# Mutating a nanobody against an HPF/RaiA family protein

The target was an HPF/RaiA family ribosome-associated protein from Aurantimonas.

Target sequence: MDIEIRTDSNIDGDADMVDKAKNEVEKSLGRFDAHVTSIHIHFSDASAGKEGLEDIQCMIEARMEGRKPEAVTEKASTTDNALSSAIGKMRRLLDSEIGKMRDAR

Starting nanobody, numbered sequentially along the chain: QVQLVESGGGLVQAGGSLRLSCAASGSISGIKLKGWYRQAPGKERELVAAITNRGSTYYADSVKGRFTISRDNAKNTVYLQMNSLKPEDTAVYYCNFNESYVYIIRGEPDGYWGKGTPVTVSS

Modelled complex:
Amino acid sequence: MDIEIRTDSNIDGDADMVDKAKNEVEKSLGRFDAHVTSIHIHFSDASAGKEGLEDIQCMIEARMEGRKPEAVTEKASTTDNALSSAIGKMRRLLDSEIGKMRDAR
Amino acid sequence: QVQLVESGGGLVQAGGSLRLSCAASGSISGIKLKGWYRQAPGKERELVAAITNRGSTYYADSVKGRFTISRDNAKNTVYLQMNSLKPEDTAVYYCNFNESYVYIIRGEPDGYWGKGTPVTVSS
């Protein structure tokens, strides 16, 4: 599966963030490679310039051939935490959606 | 509108070094991310290294510790210093300038591309 990582301009897109995102996708979502063609991760500022308690948003979109993309969004105070939450949510979603495909065959 | 020209490629023995340059013409004030991609025959283009407008750097695992990306903002130029070259580094190397922080690990982001500079590493 292909991996794309994007941040908004006011969020630092450094090597640690990219390496962690790549590693988390491979570790937690890699088993879906037969169904998922690409993973798109987008970090954005969730605060709209306000108080920053959960001011980082991580959106993950999984694209599968022949299906609508699946998307999840999580918020946290750091990119690491927003990523970890979003990865967990996507993993659970893909487990469920791919399980439905097996049951429906 | 931005035009990019790579230079510095060529034939080199394994263990050798090369320095690639990517010179930009036109306005680069909106560019957030400058990067080097490479494409070996029959393979997808892959991200090798990138540098943000804030100076943060990214390196692919296969090149960490051997390659260094740098920039000279006064000359609108980005460099890739490639040391300890291996035959598996043989590819056409492309620079990419992007107005967004977009990292495509395998594939081709949008933005501005050079025509590429070939690098061959012989054993």

Nothing was tested at the bench: all structures and effects on binding were predicted by a model.

## 1. T57G and R106L

The binder's T57, in CDR2, lay at the edge of target A15, while R106, in CDR3, grazed target D2. The sequence containing T57G and R106L was predicted to bind far more loosely. It had no reliable placement on the target. Glycine may have loosened CDR2, or leucine may have removed a useful positive charge near D2. The starting design remained the template, the best design so far.

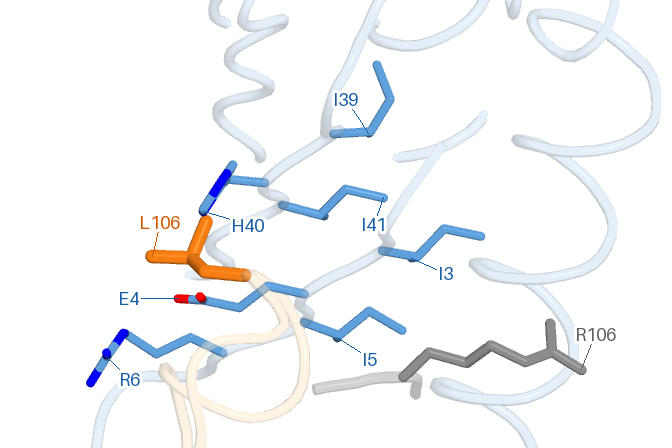
R106L overlaid on the template's pose near target I3, E4, I5 and R6, with the old side chain gray, the new one orange and target residues blue. Each close-up shows one of several predicted models, with close polar atoms joined by dashes; the description keeps to bonds found in a majority of the models.

## 2. S100E

S100, in CDR3, only brushed target R6. With S100E, the complex was predicted to be more stable. The glutamate made no steady contact, so the contacts did not explain the gain, although attraction to the positive R6 was plausible. S100E entered the template.

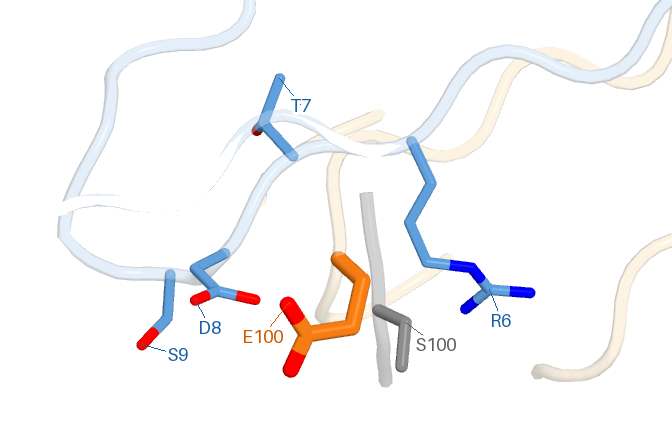
S100E beside target R6, T7, D8 and S9.

## 3. K32I and T52I

K32, in CDR1, rested against target S9 and hydrogen-bonded to its backbone; T52, in CDR2, skimmed target G13. The K32I/T52I variant seemed, in the model, to bind less strongly than the template. Binder I32 lost steady contact, and I52 still only skimmed G13. Isoleucine's side chain cannot donate a hydrogen bond, which may explain the loss, though T52I could have contributed. Neither was kept.

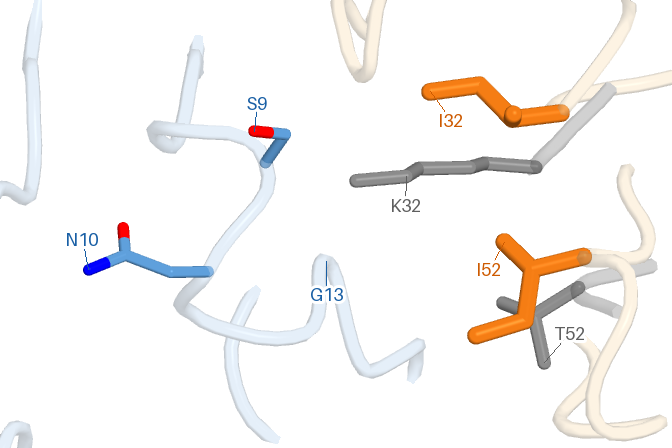
K32I and T52I with target S9, N10 and G13.

## 4. K34M

K34, in CDR1, had no lasting contact with the target. Predicted binding with K34M held about level. Methionine made no lasting contact either, suggesting that lysine's charge was dispensable here. The template kept K34.

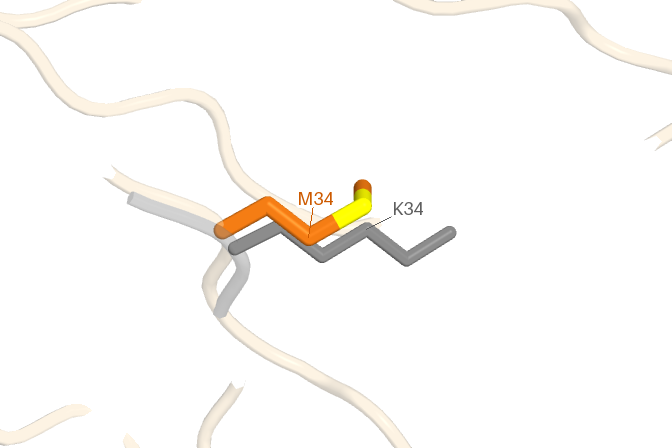
K34M, with no target residue close enough to be drawn.

## 5. Y58R and Y103F

Y58, in CDR2, lay against A15, V18 and D19 of a target helix. Y103, in CDR3, paired backbone to backbone with target strand residue I5, leaned on V18 and hydrogen-bonded to the backbone of G13. Introduced together, Y58R and Y103F greatly impaired predicted binding. No trustworthy pose emerged. Arginine replaced an aromatic surface with a flexible, charged chain, and phenylalanine lacked tyrosine's hydroxyl; either could have mattered. Both were discarded.

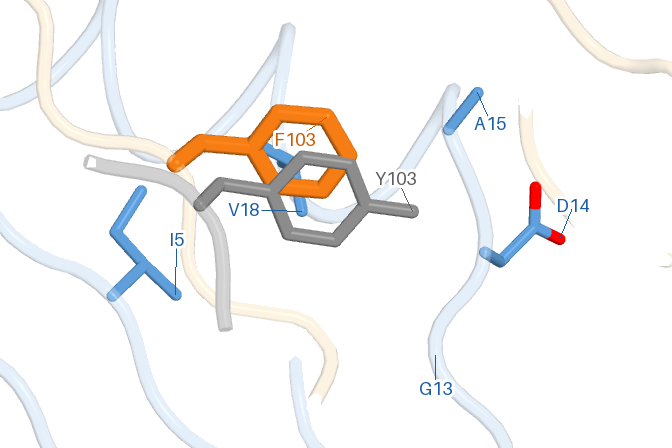
Y103F among target I5, G13, D14, A15 and V18.

## 6. E100T and Y103I

Binder E100 had no steady partner, whereas Y103 contacted target I5, G13 and V18. With E100T and Y103I introduced, binding was expected to weaken greatly. The model could not settle the variant on the target. Isoleucine probably lacked the reach to replace tyrosine, but the glutamate gained earlier was lost too. The template stayed as it was.

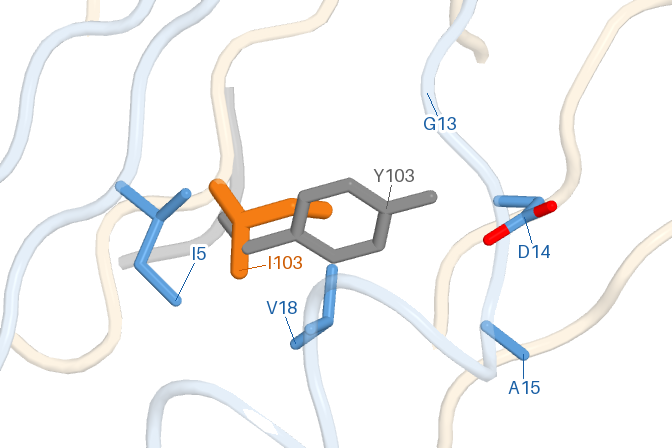
Y103I with target I5, G13, D14, A15 and V18.

## 7. Y101D and Y103V

Y101, in CDR3, paired with the backbone of target T7 and lay against G13, while Y103 continued that pairing at target I5. The sequence containing Y101D and Y103V was predicted to bind much more loosely. Its position on the target was uncertain. Backbone pairing does not itself require tyrosine, so the lost rings may have supported it, and aspartate may also have been repelled by the target's acidic loop. Neither mutation went forward.

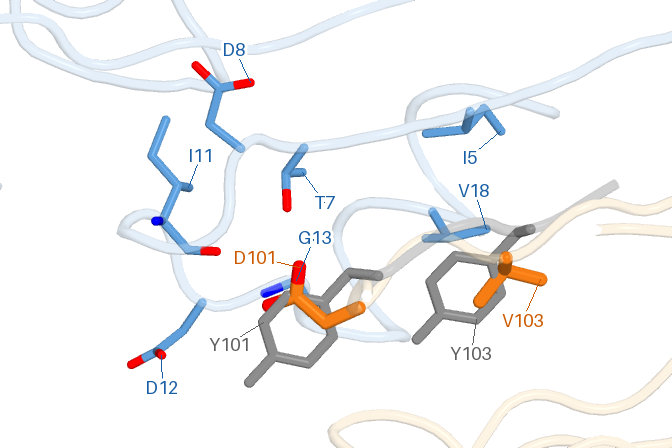
Y101D and Y103V overlaid on the template's pose near target I5, T7, D12, G13 and V18.

## 8. S56R and Y103F

S56, in CDR2, hydrogen-bonded to target D14 and the backbone of A15; Y103 bonded to the neighboring G13 backbone. With S56R and Y103F, the modelled complex was far less stable. No dependable pose was found. Arginine might suit D14 by charge yet be too long for serine's place. Y103F had now accompanied large losses with different partners, which cast suspicion on the missing hydroxyl without isolating it. The template was retained.

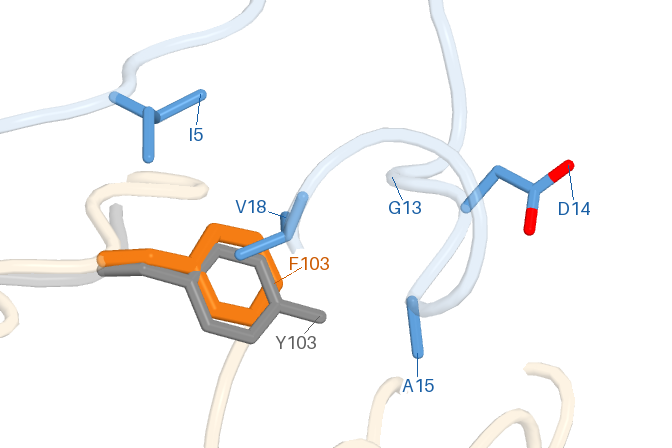
Y103F next to target I5, G13, D14, A15 and V18.

## 9. S56Y and Y103L

These mutations again replaced binder S56, bonded to target D14 and A15, and Y103, which touched target I5, G13 and V18. The S56Y/Y103L variant appeared to bind far less strongly in the prediction. It adopted no convincing arrangement. Tyrosine may have crowded position 56, while leucine, like every substitute tried at 103, had no side-chain hydrogen bond to offer G13. Both were dropped.

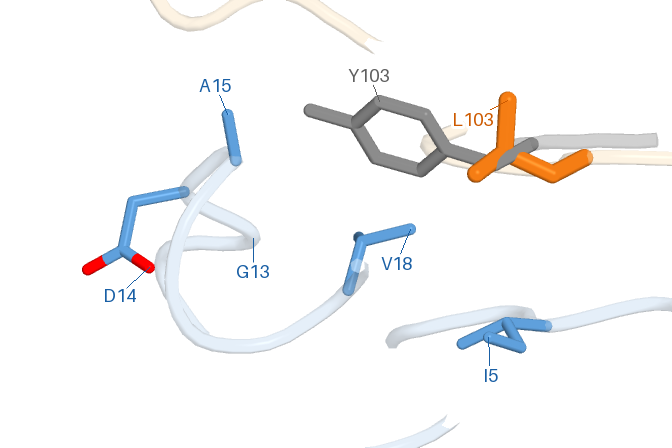
Y103L beside target I5, G13, D14, A15 and V18.

## 10. K34E and I104T

Binder K34 still had no steady contact, and I104, in CDR3, rested on target E4. Computed binding with K34E and I104T improved. T104 hydrogen-bonded to E4, neighboring binder I105 gained packing against target I5, and E34 found no steady partner. Threonine keeps isoleucine's strand-friendly branched shape while offering a hydroxyl to the carboxylate. That was a plausible reason, though an indirect effect of K34E could not be excluded. Both joined the template.

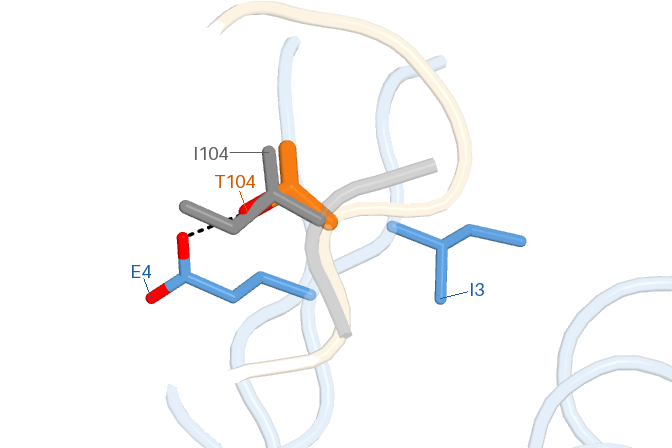
I104T with target I3 and E4.

## 11. I105E and R106K

I105, in CDR3, paired with the backbone of target I3 and nestled against I3, I5 and K22. Binder R106 lightly touched target D2 and I3. When introduced together, I105E and R106K improved predicted binding.

E105 kept the pairing and packing with I3, added a hydrogen bond to its backbone and formed a salt bridge with K22. K106 lay against D2 and formed a salt bridge with it. These matched charges probably outweighed the lost I5 packing and E105's proximity to the like-charged D2, although neither mutation could be credited alone. Elsewhere, binder T104 gained packing on target E4, while binder Y58 and D61 lost their packing and like-charge approach, respectively, at target D19. Both mutations were carried forward.

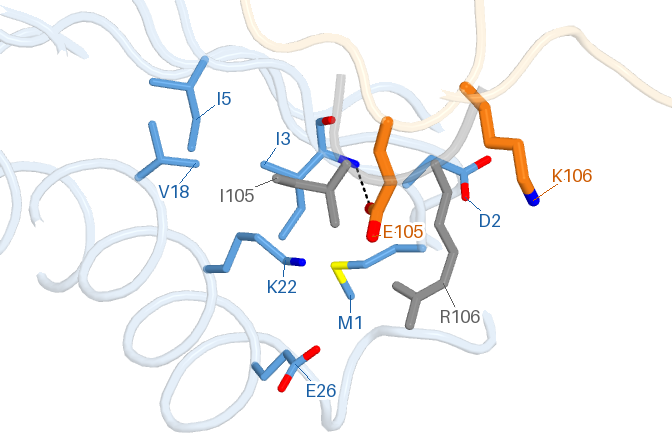
I105E and R106K near target D2, I3, I5 and K22.

## 12. S56T and D110T

Binder S56 now sat against target D14 and hydrogen-bonded to the A15 backbone; D110, in CDR3, grazed target R6. Introducing S56T and D110T was expected to weaken binding severely. The variant could not be placed with confidence. Threonine retains a hydroxyl, but its extra methyl may have crowded position 56, or the loss of negative charge near R6 may have mattered. Neither was adopted.

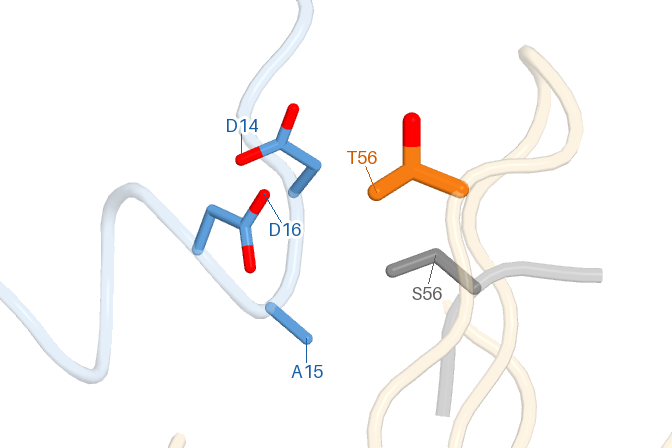
S56T beside target D14, A15 and D16.

## 13. E105H

Binder E105 bonded to and packed against target I3, formed a salt bridge with K22 and lay near D2. The sequence containing E105H was predicted to bind far more loosely.

Histidine kept the hydrogen bonds to the I3 backbone and touched K22, but lost the salt bridge and the I3 packing. The bonds from binder K106 to target D2 and from binder Y58 to target K22 also disappeared. Histidine apparently supplied neither glutamate's charge nor the earlier isoleucine's hydrophobic fit, and backbone pairing alone could not compensate. E105 stayed.

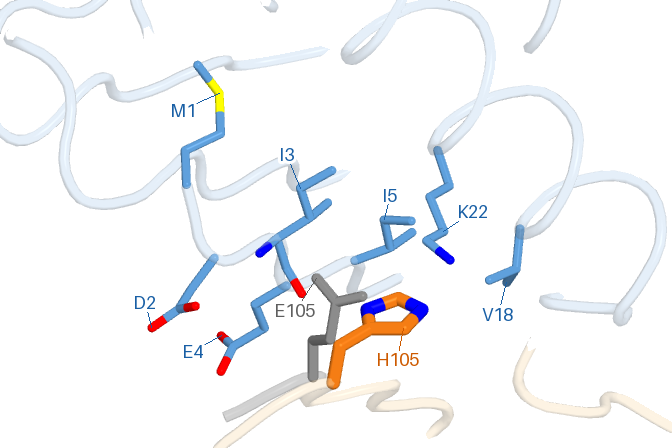
E105H among target D2, I3, I5, V18 and K22.

## 14. Y58E

Binder Y58 lay across target V18 and K22 and hydrogen-bonded to K22. With Y58E, the complex was computed to be less stable.

Glutamate still touched V18, but lost K22 and sat near the like-charged target D19. Binder Y103 lost its contacts with target G13, and K106 its salt bridge with target D2, while binder K32 and Y101 gained hydrogen bonds to the backbone of target S9 and D14, respectively. This helix face probably preferred a neutral ring, which would also fit the earlier Y58R result. The template kept Y58.

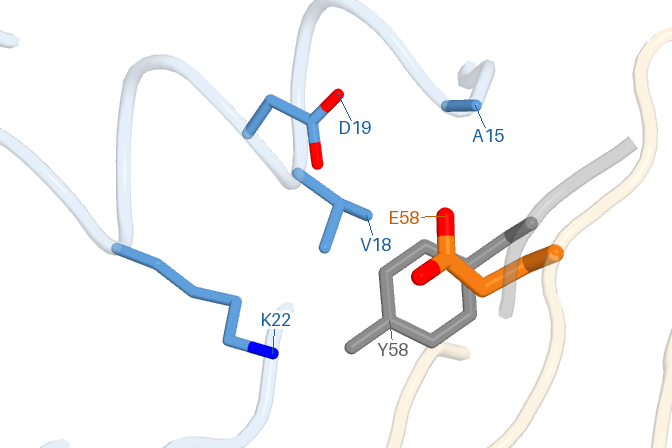
Y58E with target A15, V18, D19 and K22.

## 15. R54W and E100L

R54, in CDR2, just reached target D12, and binder E100 by now formed a salt bridge with target R6. The R54W/E100L variant seemed, by prediction, to bind much less strongly than the template. No credible pose resulted. Both mutations put hydrophobic side chains where charges had faced opposite charges, a likely cost that could not be divided between them. Both were set aside.

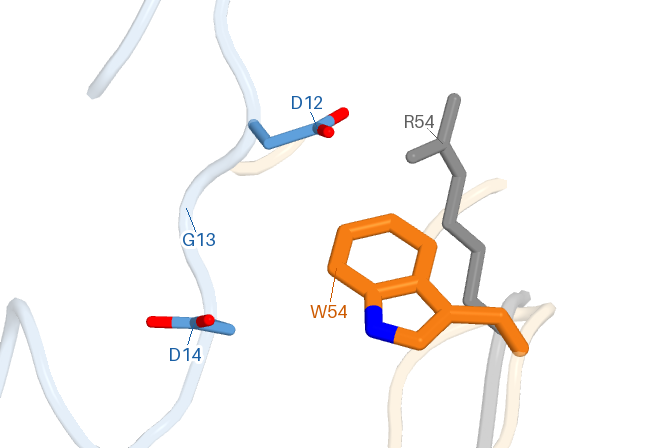
R54W overlaid on the template's pose near target D12, G13 and D14.

## 16. S56Y and D110Y

Binder S56 contacted target D14 and the A15 backbone, and D110 lay at the fringe of target R6. Predicted binding with S56Y and D110Y worsened sharply. The model left the variant's position unresolved. Crowding at 56 or lost charge at 110 could again have been responsible. The template was unchanged.

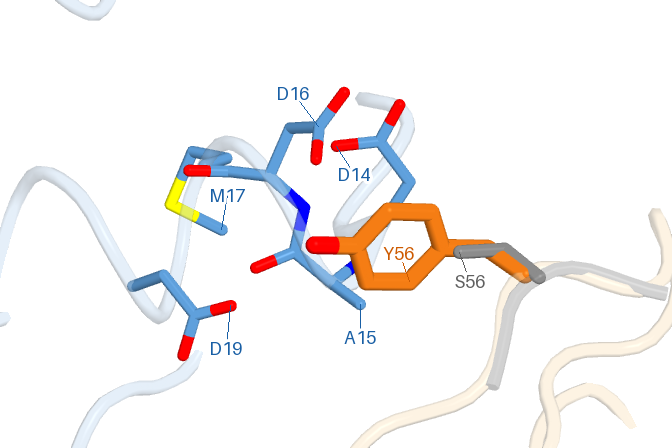
S56Y overlaid on the template's pose near target D14, A15, D16, M17 and D19.

The best design overall came from trial 11 and carried K34E, S100E, I104T, I105E and R106K. It was predicted to bind far better than the starting nanobody, with moderate confidence in the modelled interface.

Final sequence: QVQLVESGGGLVQAGGSLRLSCAASGSISGIKLEGWYRQAPGKERELVAAITNRGSTYYADSVKGRFTISRDNAKNTVYLQMNSLKPEDTAVYYCNFNEEYVYTEKGEPDGYWGKGTPVTVSS

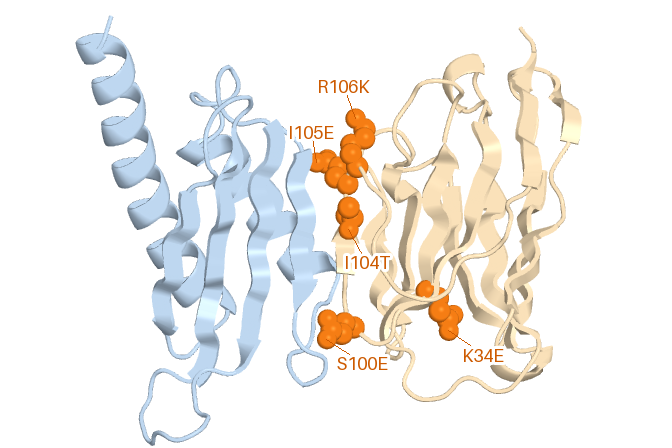
The final complex, with the target pale blue, the binder pale orange and side chains that differ from the start as orange spheres.

The predictions favored a CDR3 that paired along the target's strand, with binder positions 101, 103 and 105 bonded to the backbone of target T7, I5 and I3. Side chains complemented that strand: glutamate at 100 and valine at 102 for target R6, threonine at 104 for E4, and lysine at 106 for D2. Glutamate at 105 reached across to K22 on the target's helix.

Against the target's loop and helix, the predictions favored keeping binder Y101 on I11, D12 and G13, Y103 on G13 and V18, and Y58 on V18 and K22. They also favored a small serine at 56 beside target D14 and A15, and lysine at 32 beside target S9.

They argued most directly against histidine at 105 and glutamate at 58. Replacing binder Y103, enlarging S56 or removing the negative charge at 100 or 110 also accompanied large predicted losses, but only in paired mutations, so those warnings were less certain.